Client: What is the target, and where does the binder sit on it?

Consultant: It is an Activator of Hsp90 ATPase homologue 1/2-like C-terminal domain-containing protein from the Terrabacteria group. The site combines aromatic side chains, a helix rich in charged residues and a loop bearing a glutamate. All structures and outcomes here are model predictions, and experiments might show something different.

Client: The target sequence is: MAFPDRIERTVEIAHPPAKVWAALTTAEGLSAWFGNEAGIDLRPGGSAWMKWEGGHTADMRVERVEEPTVFGFTWRMAELPEDDPRRTYVEFTLEPVSTGTRLTVVETGFAQLTDEVHRKEYDGHTEGWARELGELVDHLDAAA

The starting binder, a nanobody, is: EVQLVESGGGLVQAGGSLRLSCVASGISSRLNPAAWYRQPPGNERDWVATIGFMFKFYADSVKGRFTVSRDNAKNTLYLQMNSLEPEDTATYYCWDTKRKIWGQGTLVTVSS

How do they meet?

Consultant: Numbering runs sequentially along each chain, without an antibody scheme. The binder's CDR2 lays hydrophobic side chains against target Phe34, Trp52, Trp75 and Trp129. Binder Tyr37, Trp47, Thr50 and Trp95 surround target Glu53, while Arg30 in CDR1 forms salt bridges with target Glu135 and Asp138.

Client: What does the binder candidate Ala35Arg + Lys98Thr do?

Consultant: Ala35 in CDR1 rests against target Glu53. Lys98 in CDR3 touches target Trp33 and hydrogen-bonds to the backbone there and at target Ala32. The candidate is predicted to bind much more weakly than the start. It has no reliable placement, so contacts cannot tell us which edit is responsible.

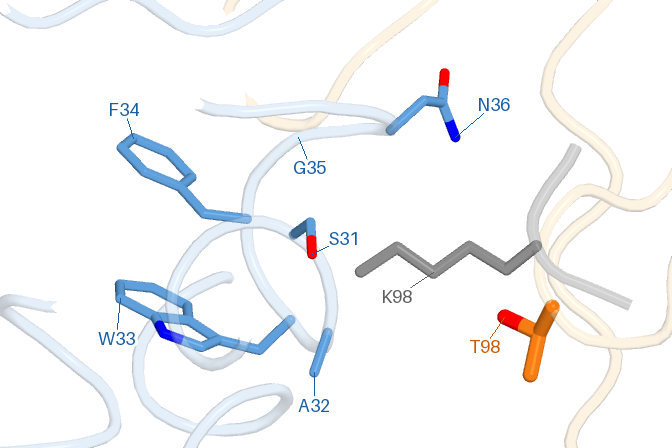
Lys98Thr is overlaid on the earlier pose near target Ala32 and Trp33, with the old side chain gray, the new one orange and target residues blue. Only one of the repeated predictions is pictured each time, with dashes for its possible hydrogen bonds; the description keeps to bonds found in a majority of the models.

Client: And Ala35Gln + Thr97Ile?

Consultant: Both original residues touch target Glu53, and Thr97 in CDR3 also hydrogen-bonds to target Asn36. Predicted affinity falls sharply, again without a dependable pose. Both candidates enlarge binder position 35, which hints at limited room, though neither isolates that edit. The start remains the running best.

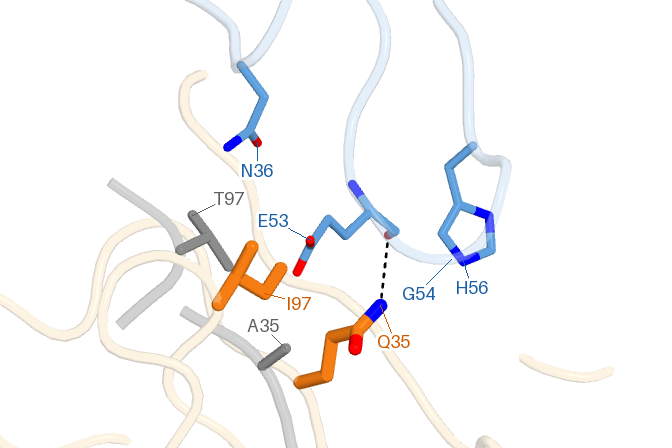
Ala35Gln + Thr97Ile is shown with target Asn36, Glu53 and His56.

Client: What about Asn32Ala alone?

Consultant: Asn32 in CDR1 hydrogen-bonds to target Glu132. With alanine, the modelled interface improves, making this the running best. The methyl group lies against target Arg131 and Glu135. Binder Phe53 leaves target Arg131 and gains Phe34, Trp75 and His125, while binder Met54 loses some packing. The smaller residue may let Phe53 settle into the aromatic pocket.

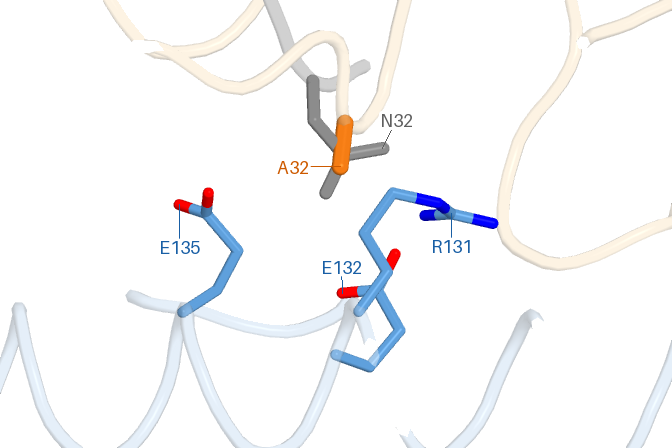
Asn32Ala appears beside target Arg131, Glu132 and Glu135.

Client: How does Met54Ala + Arg99Lys fare on that background?

Consultant: Met54 in CDR2 now contacts target Gly124 and His125, and Arg99 in CDR3 forms a salt bridge with target Glu135. This candidate is predicted to bind more tightly, so both edits carry forward. Ala54 keeps the same partners, while Lys99 only grazes Glu135. Methionine's length seems dispensable, but the contacts do not explain the gain.

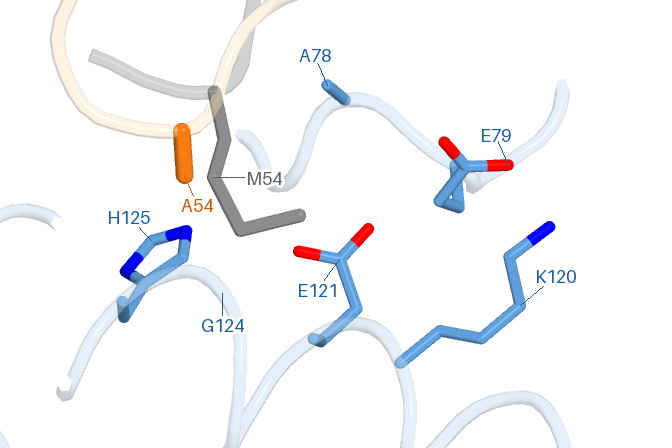
Met54Ala is shown near target Ala78, Gly124 and His125.

Client: What happens with Phe53Met + Ala54Asn?

Consultant: Phe53 in CDR2 sits among target Phe34, Trp75, His125, Gly128, Trp129 and Glu132, with binder Ala54 against target Gly124 and His125. Predicted affinity falls. Met53 no longer reaches Phe34 or Glu132, although Asn54 adds hydrogen bonds to the target backbone at Arg76 and Ala78. Those bonds may not repay the loss of the ring.

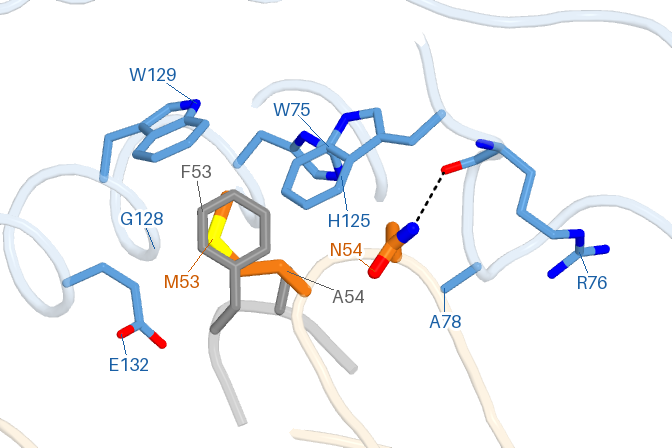
Phe53Met + Ala54Asn is drawn with target Trp75, Arg76, His125 and Trp129.

Client: And Phe53Arg by itself?

Consultant: It replaces the same ring in that largely aromatic pocket. The modelled interface deteriorates severely, and no trustworthy pose emerges. A plausible reason is the cost of burying a charge, even with target Glu132 nearby.

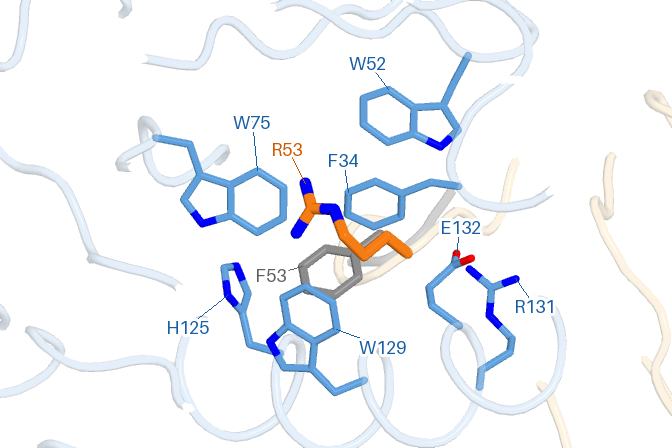
Phe53Arg is shown with target Phe34, Trp75, Trp129 and Glu132.

Client: What comes of Phe55Pro + Lys98Arg?

Consultant: Phe55 in CDR2 contacts target Trp52, Trp75 and Ala78. Lys98 touches target Trp33, bonds to its backbone and pairs with target Glu132. The candidate is predicted to bind more weakly. Arg98 adds backbone hydrogen bonds and a salt bridge to target Glu135, but Pro55 retains only Ala78. Lost aromatic packing may outweigh the polar gains.

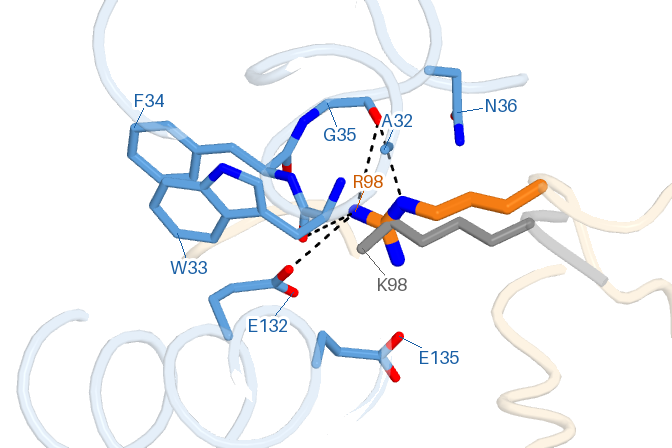
Lys98Arg appears with target Trp33, Phe34, Gly35, Glu132 and Glu135.

Client: How about Gly52Tyr + Phe57Tyr?

Consultant: In CDR2, Gly52 just brushes target Trp52, and Phe57 lies against target Trp52 and Gly55. Predicted affinity falls. Both tyrosines touch Trp52, and Tyr57 reaches target His56, but binder Thr97 loses its bond to target Asn36. A large ring replacing glycine might shift the binder, though the two edits are not separated.

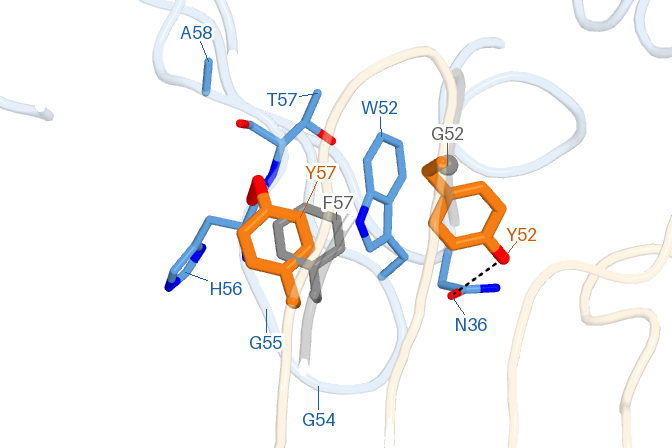
Gly52Tyr + Phe57Tyr is shown around target Trp52, Gly55 and His56.

Client: What does Thr50Val + Thr97Phe give?

Consultant: Both threonines touch target Glu53. Thr50 in CDR2 hydrogen-bonds to its backbone, and Thr97 to target Asn36. This candidate is predicted to bind far more weakly. Both replacements still touch Glu53, and Phe97 reaches target Trp52, but both hydrogen bonds disappear. Hydrophobic contact seems a poor substitute at this polar patch.

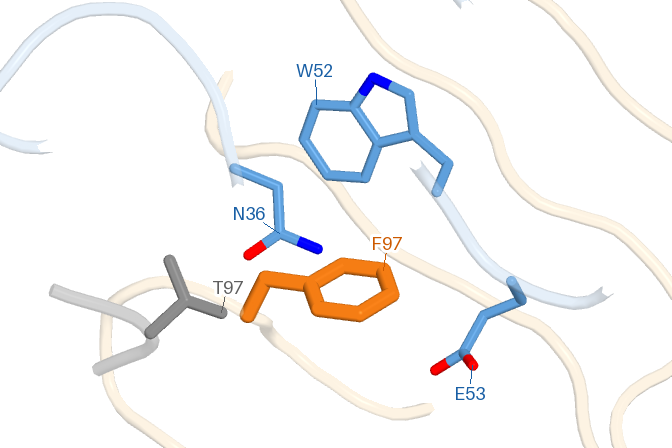
Thr97Phe is drawn beside target Asn36, Trp52 and Glu53.

Client: And Thr50Lys?

Consultant: The threonine again starts out against target Glu53, bonded to its backbone. The modelled interface deteriorates. Lysine keeps both interactions but forms no salt bridge, and binder Tyr37 and Trp47 lose packing against that target loop. The longer chain probably disturbs its framework neighbours.

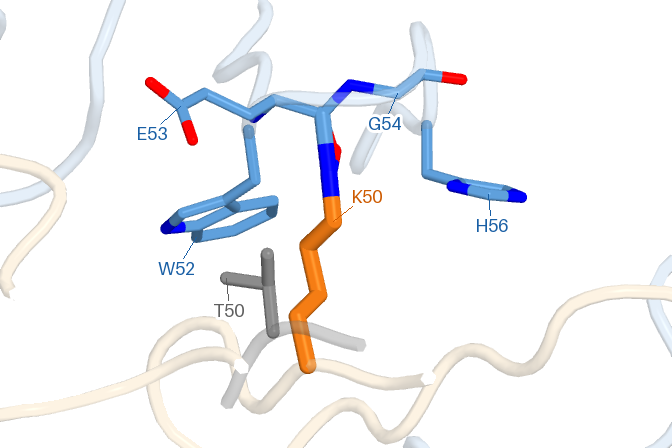
Thr50Lys appears with target Trp52, Glu53, Gly54 and His56.

Client: What is the effect of Pro33Asn?

Consultant: Pro33 in CDR1 makes a hydrogen bond through its backbone to target Arg131. Predicted affinity rises, and this becomes the running best. Asn33 hydrogen-bonds to target Trp52 and Glu132, while binder Phe55 trades target Trp75 and Ala78 for His56. An amide can both donate and accept hydrogen bonds, which likely suits a spot between an indole and a carboxylate.

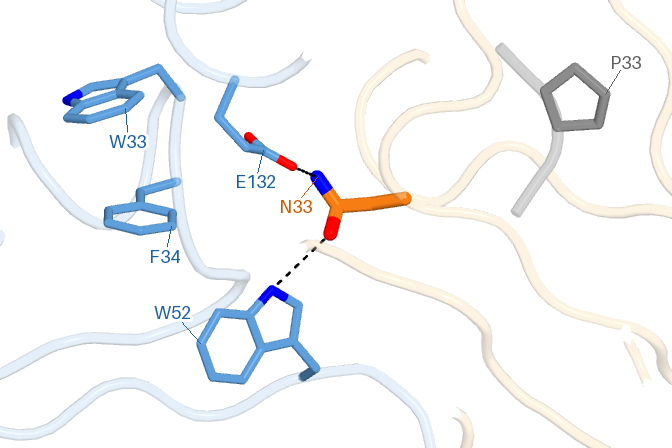
Pro33Asn is shown near target Trp52 and Glu132, with the old binder overlaid on the new pose.

Client: How does Ala35Asn compare with that?

Consultant: Ala35 now makes only glancing contact with target Glu53. The candidate is predicted to bind more weakly. Asn35 presses against Glu53, but binder Thr50 loses its bond to that residue's backbone, and binder Asn33 its bond to target Glu132. Crowding would fit this result and the earlier arginine and glutamine candidates.

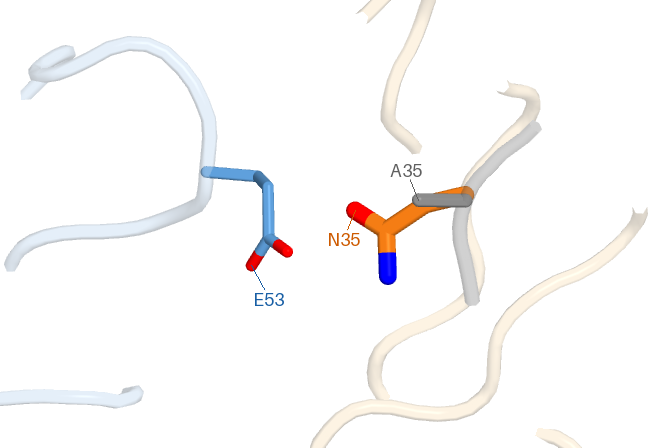
Ala35Asn is drawn next to target Glu53.

Client: What about Phe53Trp?

Consultant: Phe53 occupies the pocket lined by target Phe34, Trp75, His125 and Trp129. Predicted affinity falls steeply. Tryptophan keeps every partner and adds target Trp52, while binder Asn33 loses its bond to target Glu132 and binder Phe57 leaves target Gly55. The bigger ring may wedge the surfaces apart, although these changes hardly explain so large a drop.

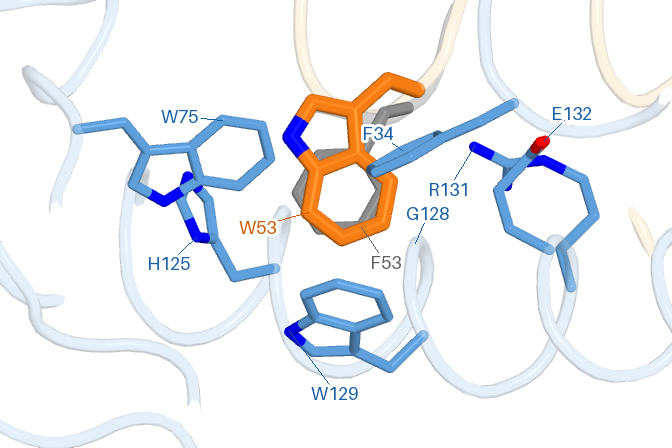
Phe53Trp appears among target Phe34, Trp75, His125 and Trp129.

Client: And Thr97Arg?

Consultant: Thr97 hydrogen-bonds to target Asn36 and touches target Glu53. Predicted affinity is essentially unchanged, and the running best keeps threonine. Arg97 lies against Asn36, and binder Asn33 bonds to that residue in place of target Trp52 and Glu132. Gains and losses may cancel, suggesting that threonine's own bond is not essential.

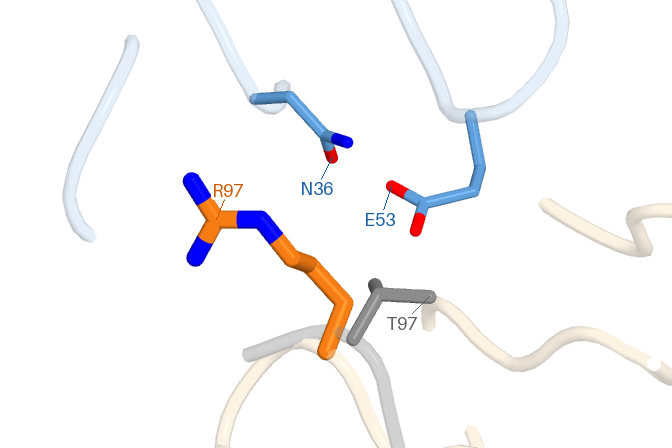
Thr97Arg is shown with target Asn36 and Glu53.

Client: What happens with Thr50Ser + Lys56Pro?

Consultant: Thr50 both touches and bonds to target Glu53, whereas Lys56 in CDR2 has no lasting target contact. The modelled interface deteriorates. Ser50 keeps the hydrogen bond but loses the packing, and Pro56 gains no steady partner. Either the missing methyl group or proline's constraint on the backbone could be responsible.

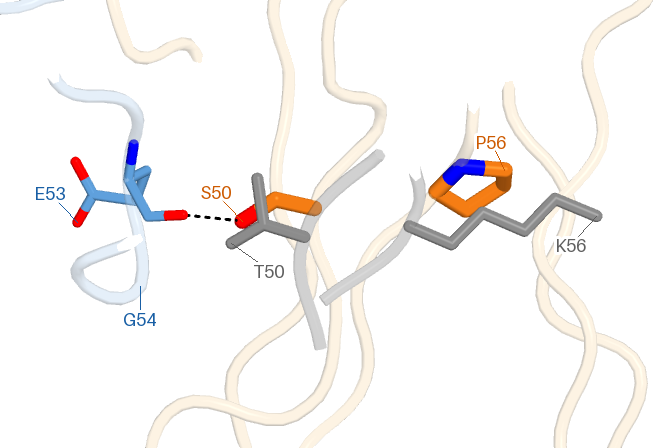
Thr50Ser + Lys56Pro is drawn with target Glu53 and Gly54.

Client: How does Phe57Tyr + Lys98Ile fare?

Consultant: Phe57 lies along target Gly54, Gly55 and His56. Lys98 touches target Trp33 and bonds to the target backbone at Ser31, Ala32 and Gly35. The candidate is predicted to bind more tightly and becomes the running best. Tyr57 keeps the same partners, Ile98 rests on Trp33 and Gly35, and binder Lys99 gains a salt bridge to target Asp138. Nonpolar packing and that new charge pair may outweigh the lost bonds, but neither edit can take sole credit.

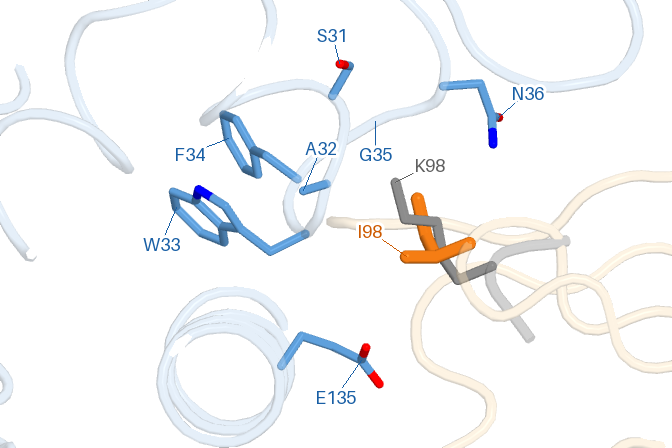
Lys98Ile appears beside target Ser31, Ala32, Trp33 and Gly35.

Client: What does Asn33Trp + Trp95Met do?

Consultant: Asn33 hydrogen-bonds to target Trp52 and Glu132, while Trp95 in CDR3 flanks and bonds to target Glu53. Predicted affinity falls by a wide margin. The new tryptophan touches Trp52 and bonds to Glu132 and the backbone of target Phe34, but Met95 scarcely reaches Glu53, and binder Thr50 loses its packing there. Loosening the hold on that glutamate is a likely cause, though bulk at binder position 33 may contribute.

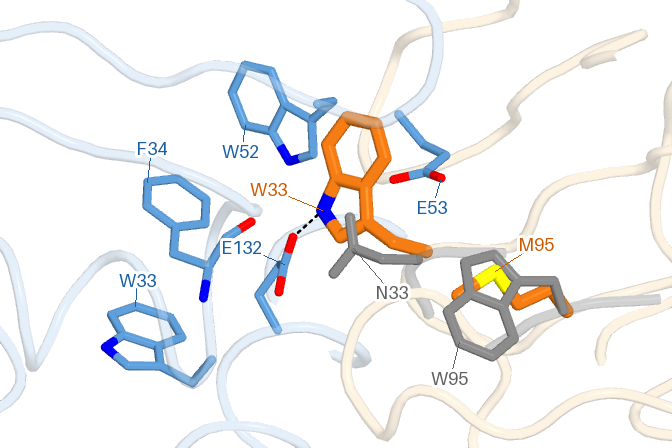
Asn33Trp + Trp95Met is shown with target Phe34, Trp52, Glu53 and Glu132.

Client: Which design is best overall?

Consultant: The one carrying Asn32Ala + Pro33Asn + Met54Ala + Phe57Tyr + Lys98Ile + Arg99Lys, which is predicted to bind far more tightly than the start and has a confidently modelled interface.

Its sequence is: EVQLVESGGGLVQAGGSLRLSCVASGISSRLANAAWYRQPPGNERDWVATIGFAFKYYADSVKGRFTVSRDNAKNTLYLQMNSLEPEDTATYYCWDTIKKIWGQGTLVTVSS

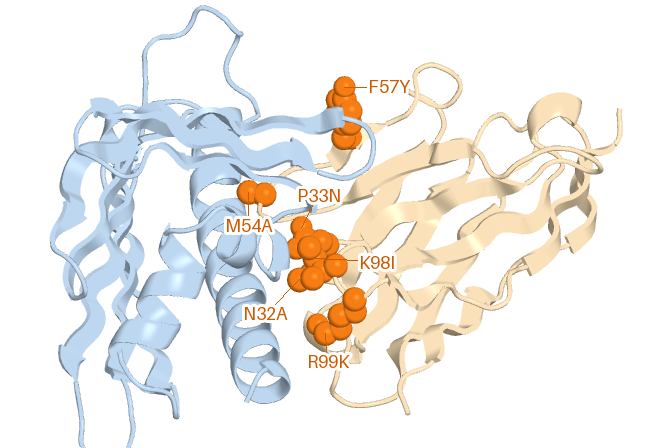
The whole final complex has the target in pale blue and the binder in pale orange, with side chains that differ from the start as orange spheres.

Client: So what does this target want from a binder?

Consultant: The predictions favor phenylalanine at binder position 53, in the pocket formed by target Phe34, Trp75, His125 and Trp129, with small residues at binder positions 32 and 54. They also favor enclosing target Glu53 with binder Tyr37, Thr50 and Trp95, which each supply packing and a hydrogen bond, supported by Trp47.

Around that core, the preferred binder has an amide at 33 linking target Trp52 and Glu132, and aromatic rings at 55 and 57 along the target stretch from Trp52 to His56. Isoleucine at 98 fits against target Trp33, and binder Arg30 and Lys99 offer positive charge to the helix bearing target Glu135 and Asp138. Binder position 97 accepts threonine or arginine.

The predictions argue against enlarging binder Ala35, putting arginine or tryptophan at 53, or lengthening Thr50 to lysine. Paired edits also caution, less directly, against replacing Phe55 or Trp95, adding bulk at Gly52 or making position 97 hydrophobic. An edit's extra contacts often come with lower predicted affinity when neighbouring residues lose theirs.